# Reading a minibinder's interface with an AcrR family regulator

The starting design is a 63-residue minibinder that lays two helices against an AcrR family transcriptional regulator from Nocardioides. All structures and binding outcomes here are computed, not measured.

Target sequence: MSRTAGRPRRAGISRAVLDAAVELVARDGYRATSLDDIARASGVAKTTVYRRWESKGALVAAALLDRLGDLPGVTGESDLRATVAWLAGAASRPDVHALLLGVLAETTDSELRSELRAQVRAPFVAALAQGWGVDPASAATAFDLVVGTLLFRSAGSEPVEPRLVTDLTDLVVGYLVDQRRGT

Starting design: MSEKEEAILKFGYKAYRTAYVRKFLGGNGDEIEDAVDEFWDAVDAGDEEKAKELKEKIEELIR

The predicted pose of the binder on its target:
Amino acid sequence: MSRTAGRPRRAGISRAVLDAAVELVARDGYRATSLDDIARASGVAKTTVYRRWESKGALVAAALLDRLGDLPGVTGESDLRATVAWLAGAASRPDVHALLLGVLAETTDSELRSELRAQVRAPFVAALAQGWGVDPASAATAFDLVVGTLLFRSAGSEPVEPRLVTDLTDLVVGYLVDQRRGT
Amino acid sequence: MSEKEEAILKFGYKAYRTAYVRKFLGGNGDEIEDAVDEFWDAVDAGDEEKAKELKEKIEELIR
Repeated sequence: MSRTAGRPRRAGISRAVLDAAVELVARDGYRATSLDDIARASGVAKTTVYRRWESKGALVAAALLDRLGDLPGVTGESDLRATVAWLAGAASRPDVHALLLGVLAETTDSELRSELRAQVRAPFVAALAQGWGVDPASAATAFDLVVGTLLFRSAGSEPVEPRLVTDLTDLVVGYLVDQRRGT
Repeated sequence: MSEKEEAILKFGYKAYRTAYVRKFLGGNGDEIEDAVDEFWDAVDAGDEEKAKELKEKIEELIR
């Protein structure tokens, strides 16, 4: 993606900034990386970056979403099984793994935690609740079981075996079926 | 920064956040992001009528 007289203005701008964020946070950690560092590494003007992301936490949360990609879905067993397997595979990729470690080291940062909750946890919990017909608390438990297990393995540099993906999915599906309203 | 400028920035932040979430969940995230990029182009060009039109479009996409 290139332009005659300047920088890419659309998908290229976001791509460049998100890629720089992943690289720097994975390499140096969240705390050690500034928005200015990311802007400089991306080649995008600082004012353009600050226009799209309110904070470093907002940018890093967006970068994580971007690296995880589109979810296969969460409605029904087949979709959820595909999603758990997909997340496990994504978490094993070197760039995603390193980004997760850089983020996990900073779990006490209230801005990052707030952005991860708003941009990742809350929307995914809502999708589970709607798709399975369960209350938000039950959907949150399901989210935490999946993501918490995968994060724990990532933090310990433990491989995510196919057996774990199967067992985790079976546990979460069984739980959600038991929690359905009107069942 | 003026109250108007702060309001425009807050609108942009909310719209971009929504776009990224909807890209992740398989929705209209790309369409929202493109519209917000065009909105900023209109603001930068001083095209107030186009910016207002795009803001209304973005609000509908987010709804």

On the binder's first helix, Tyr13 and Tyr16 rest against the target's Tyr50–Glu54 stretch, Arg17 pairs with target Glu54 and Glu115, and Tyr20, Val21 and Phe24 meet a largely nonpolar surface. On the second, Asp37, Asp41 and Asp44 form salt bridges with target Arg52, Arg10 and Arg51, respectively.

Each step changes the parent sequence, meaning the best design so far, and is compared with it.

## Step 1: L25W and D30E

Is predicted binding stronger or weaker with L25W and D30E? Stronger, so both changes carry forward.

The binder's Leu25 only grazes target Leu71 and Pro123, whereas Trp25 packs against Leu71, Val74, Phe124 and Ala127. Position 30 makes no lasting contact either way, so the large ring covering this hydrophobic patch is the likelier cause.

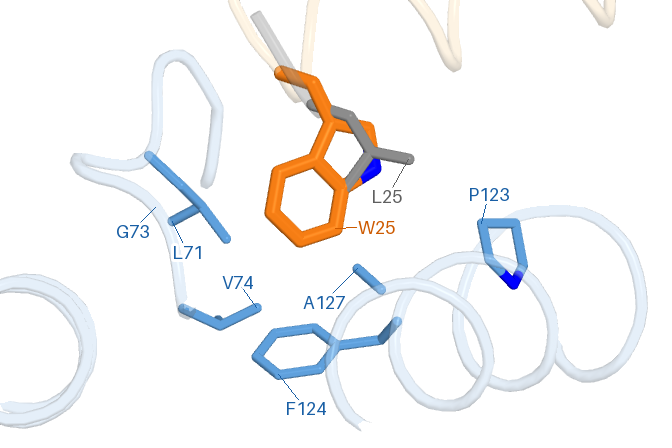
L25W beside target Leu71, Val74, Phe124 and Ala127, with the old side chain gray, the new one orange and target residues blue. Dashes in these pictures mark polar contacts in a single prediction; the description keeps to bonds found in a majority of the models.

## Step 2: Y13N and W25M

Do Y13N and W25M weaken the predicted interaction? Yes, and the parent sequence stays.

The binder's Asn13 still hydrogen-bonds to the target backbone but gives up tyrosine's packing on Arg51, Arg52 and Trp53. Met25 reaches only target Pro123. Losing either aromatic ring could explain the decline.

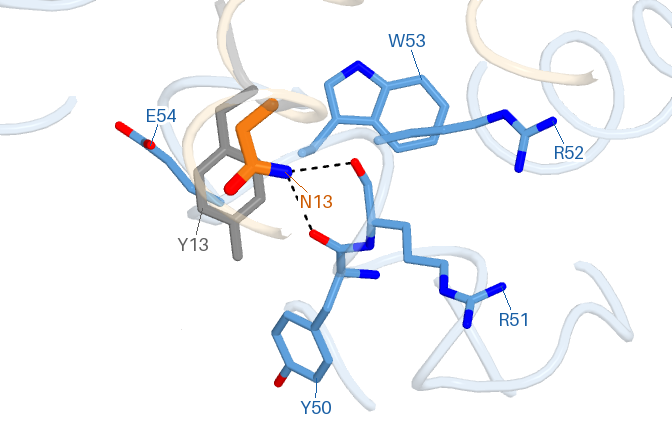
Y13N beside target residues Tyr50 through Glu54.

## Step 3: Y16E, D34L and E38W

Were the binder to carry Y16E, D34L and E38W, how would it fare? Likely far worse than the parent sequence, which is kept.

The binder's Glu16 trades packing on target Arg52 for a salt bridge with Arg10. The pose shifts, and binder Tyr20 leaves target Trp53. Leu34 and Trp38 put greasy side chains where they find little or no target to cover.

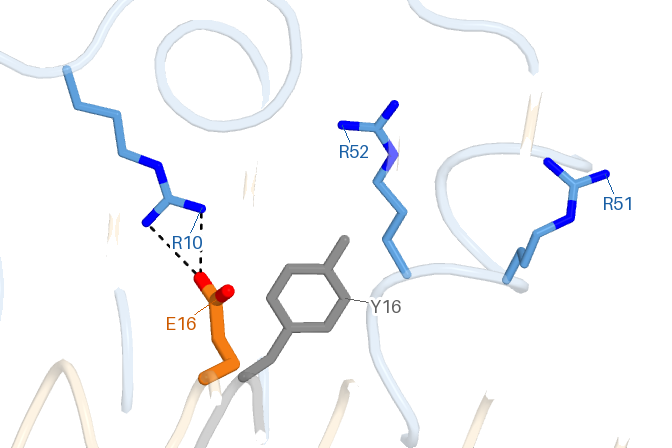
Y16E with target Arg10, Arg51 and Arg52.

## Step 4: R17I, D34A and D41H

Does a variant with R17I, D34A and D41H gain or lose predicted affinity? It loses a great deal and is dropped.

No reliable pose emerges, so the new contacts are unknown. The binder's Arg17 had paired with target Glu54 and Glu115, and its Asp41 with target Arg10. Removing those charges plausibly matters more than replacing Asp34, which had no stable contact.

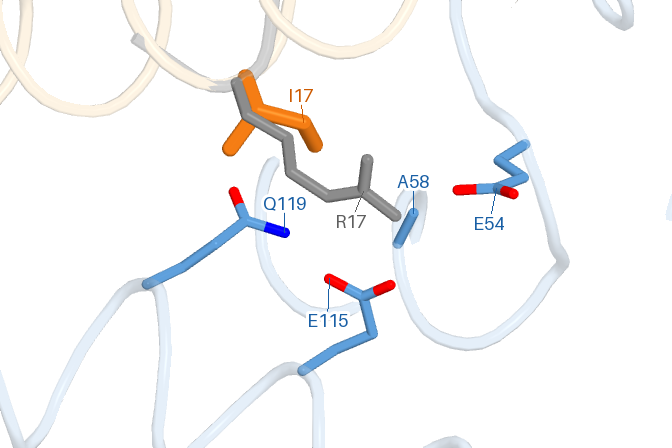
R17I, laid onto the parent sequence's pose, near target Glu54, Glu115 and Gln119.

## Step 5: Y20S and F24A

Are Y20S and F24A a good or bad idea for binding? A good one: predicted affinity rises, and both join the parent sequence.

The binder's Ser20 merely brushes the target where tyrosine packed on Trp53 and Ala62. Ala24 sheds most of phenylalanine's packing but keeps target Leu65 and a backbone hydrogen bond with Leu71. These lost contacts do not explain the gain; perhaps smaller side chains let the helix settle more comfortably.

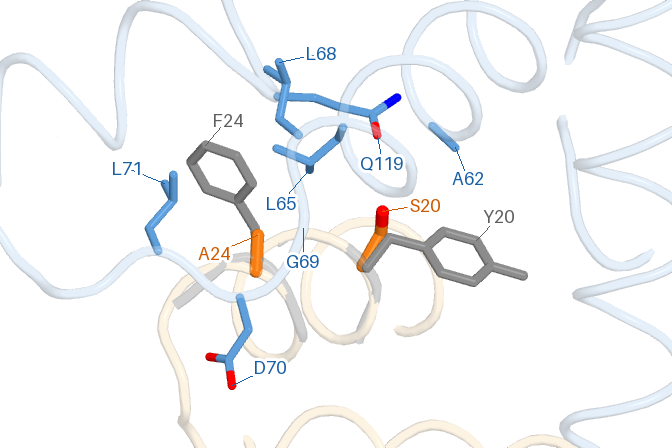
Y20S and F24A near target Ala62, Leu65, Leu71 and Gln119.

## Step 6: R17H, V21F and D41E

Would you expect R17H, V21F and D41E to loosen the binder's hold? They do in the prediction, so none is kept.

The binder's His17, shorter than arginine and mostly uncharged, packs on target Gln119 but loses the bridges to Glu54 and Glu115, a likely cost. Phe21 exchanges target Gln119 for Phe124, while Glu41 preserves the bridge to Arg10.

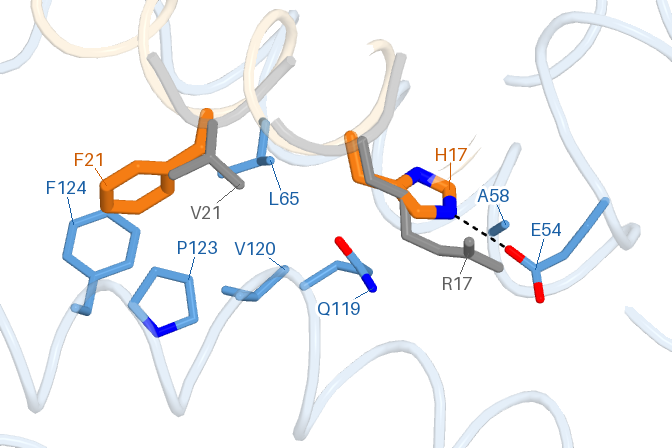
R17H and V21F near target Glu54, Leu65, Gln119, Pro123 and Phe124.

## Step 7: K23A and W40Y

Stronger or weaker: which describes predicted binding with K23A and W40Y? Neither; it is about equal, and the parent sequence stands.

The binder's Tyr40 packs on target Arg51 as tryptophan did, suggesting that either ring serves. Lys23 had no persistent contact, and Ala23 only skims target Asp70.

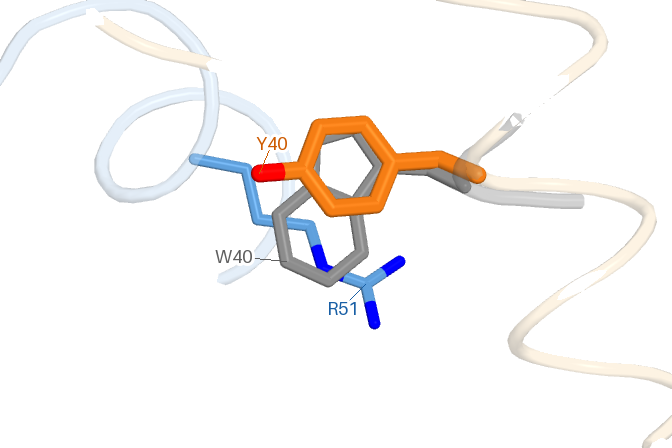
W40Y beside target Arg51.

## Step 8: Y13L, Y16R and D44E

Do Y13L, Y16R and D44E weaken the modelled interaction? Yes, so they are set aside.

The binder's Leu13 loses the hydrogen bond to target Tyr50's backbone and the packing on Arg51. Arg16 hydrogen-bonds to target Arg52's backbone but brings positive charge to an arginine-rich area. Glu44 moves its salt bridge from target Arg51 to Arg52. The pose shifts, and no single cause can be separated.

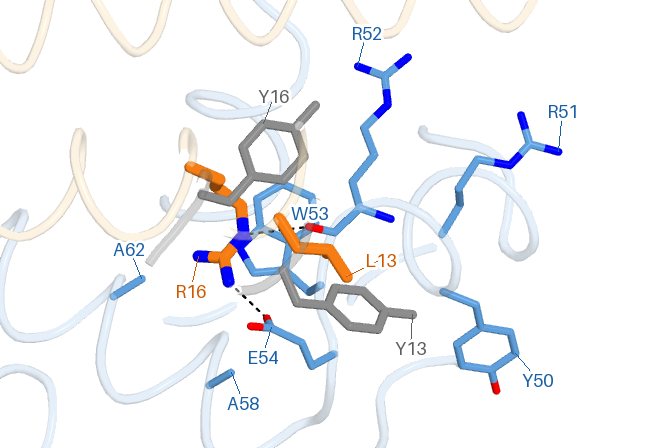
Y13L and Y16R beside target residues Tyr50 through Glu54.

## Step 9: A24H, D37E and D44H

How would a binder with A24H, D37E and D44H compare with the parent sequence? It is predicted to fare far worse and is discarded.

The binder's His24 adds hydrogen bonds to the backbone of target Leu65 and Gly69, and Glu37 bridges both Arg51 and Arg52. His44, however, loses aspartate's bridge to target Arg51. That loss, or renewed bulk at position 24, may outweigh the additions.

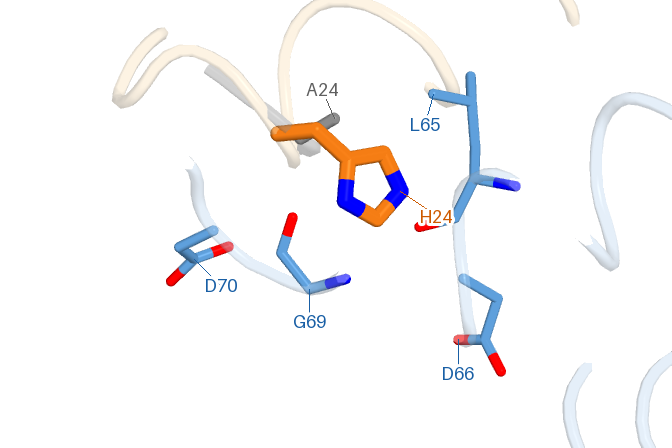
A24H near target Leu65, Asp66 and Gly69.

## Step 10: Y16W, G26Y and W40K

Do Y16W, G26Y and W40K raise or lower predicted affinity? They lower it sharply, and the parent sequence remains.

The binder's Trp16 still packs on target Arg52. Lys40 hydrogen-bonds to target Arg51's backbone but puts like charges together. Tyr26 finds no lasting contact and replaces a loop glycine whose flexibility may help the binder turn. Binder Glu33 also loses its hydrogen bond to target Ser14.

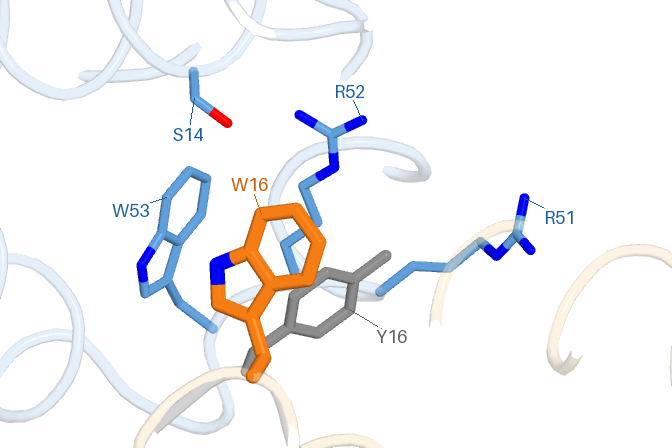
Y16W near target Ser14, Arg51, Arg52 and Trp53.

## Step 11: Y16W and A24K

Is pairing Y16W with A24K good or bad for binding? Bad: predicted binding drops, and neither change stays.

The binder's Trp16 adds packing on target Trp53. Lys24 hydrogen-bonds to the backbone of target Leu65, Asp66 and Gly69, but the backbone bond with Leu71 disappears. So do the links from binder Arg17 to target Glu54 and binder Glu33 to target Ser14, hinting that the larger residues disturb the fit.

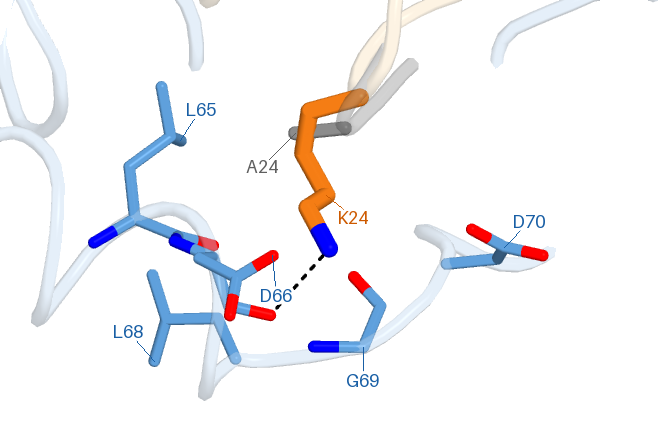
A24K near target Leu65, Asp66 and Gly69.

## Step 12: S20V and K23H

Should S20V and K23H be expected to loosen the hold? Yes, the modelled hold loosens, so the parent sequence is retained.

The binder's Val20 packs on target Ala62 and Leu65, which serine only brushed. His23 settles against target Arg10, while binder Asp37 and Asp41 lose touch with that arginine. The new packing may come at the expense of a useful salt bridge.

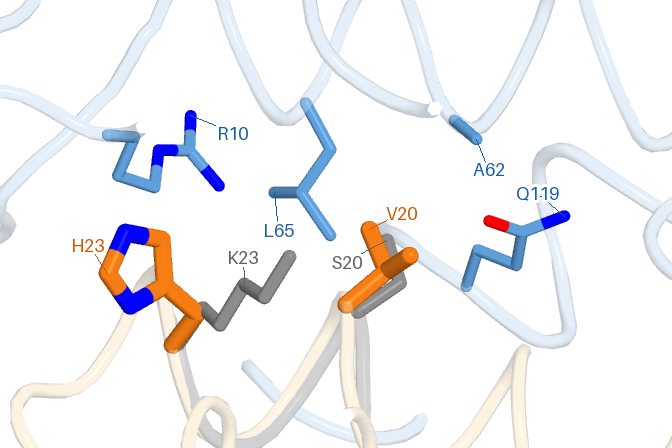
S20V and K23H with target Arg10, Ala62 and Leu65.

## Step 13: V21D, E38R and D44P

With V21D, E38R and D44P, is predicted binding stronger or weaker? Much weaker, and the variant is dropped.

The pose is too uncertain to read. The binder's Val21 had packed on target Leu65, Gln119 and Pro123, an awkward place to bury aspartate's charge. Pro44 removes the acid that paired with target Arg51 and may distort the helix. Position 38 had no regular target contact.

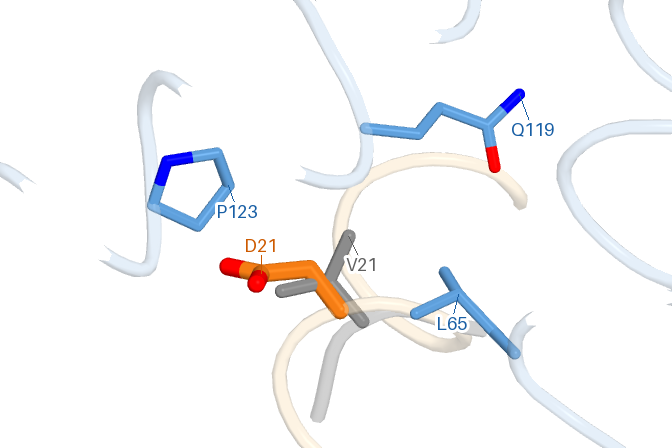
V21D near target Leu65, Gln119 and Pro123.

## Step 14: S20G and D37N

Do S20G and D37N weaken the predicted interaction? No, it is essentially unaffected, and the parent sequence stays.

The binder's Gly20, like serine, hardly meets the target. Asn37 replaces the salt bridge to target Arg52 with a hydrogen bond and adds another to Arg10's backbone, so a neutral polar group seems sufficient here.

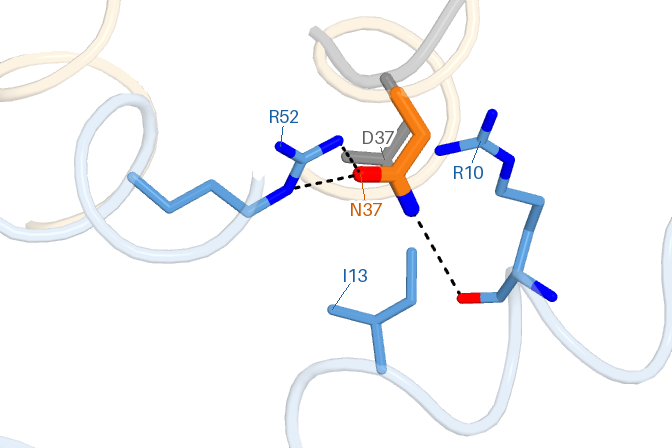
D37N with target Arg10, Ile13 and Arg52.

## Step 15: Y16M, E30D and W40Y

Were the binder to carry Y16M, E30D and W40Y, how would it fare? Likely better than the parent sequence, so all three are adopted.

The binder's flexible Met16 packs on target Trp53 as well as Arg52. Tyr40 keeps its packing on target Arg51 and hydrogen-bonds to that residue's backbone, while Asp30 stays clear of the target. Binder Leu9 now meets target Arg51, and binder Ser20 hydrogen-bonds to target Gln119. W40Y brought no gain alongside K23A, which points toward Met16 without isolating it.

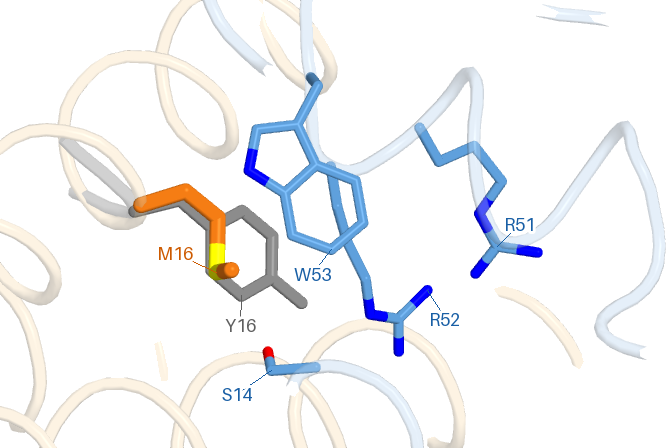
Y16M near target Ser14, Arg51, Arg52 and Trp53.

## The resulting design

The best design overall comes from step 15 and carries Y16M, Y20S, F24A, L25W and W40Y. Its interface is modelled with confidence, and its predicted binding is far better than the starting design's.

Final sequence: MSEKEEAILKFGYKAMRTASVRKAWGGNGDEIEDAVDEFYDAVDAGDEEKAKELKEKIEELIR

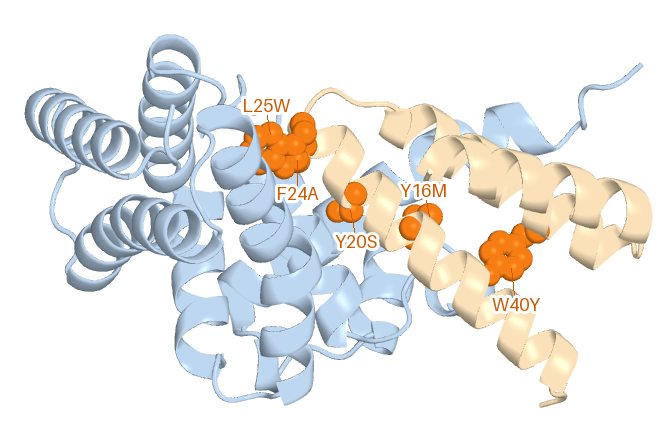
The final complex, with the target pale blue, the binder pale orange and side chains that differ from the start as orange spheres.

## What this target wants from a binder

Because changes came in groups, individual preferences are inferences. On the binder's first helix, the predictions favor Tyr13 and a flexible, nonpolar Met16 against the target's Tyr50–Glu54 stretch, with Arg17 reaching target Glu54 and Glu115. They favor small residues at binder positions 20 and 24, a compact hydrophobic Val21, and a large Trp25 over target Leu71, Val74, Phe124 and Ala127.

On the second helix, they favor acids at binder positions 41 and 44 for target Arg10 and Arg51, aspartate or asparagine at 37 for target Arg52, and an aromatic ring at 40.

The predictions argue against removing Arg17 or the rings at binder positions 13 and 25, placing charge at 16, 21 or 40, adding bulk at 20 or 24, and replacing the loop's Gly26. Extra contacts alone are a poor guide, since several variants gain them while losing predicted affinity.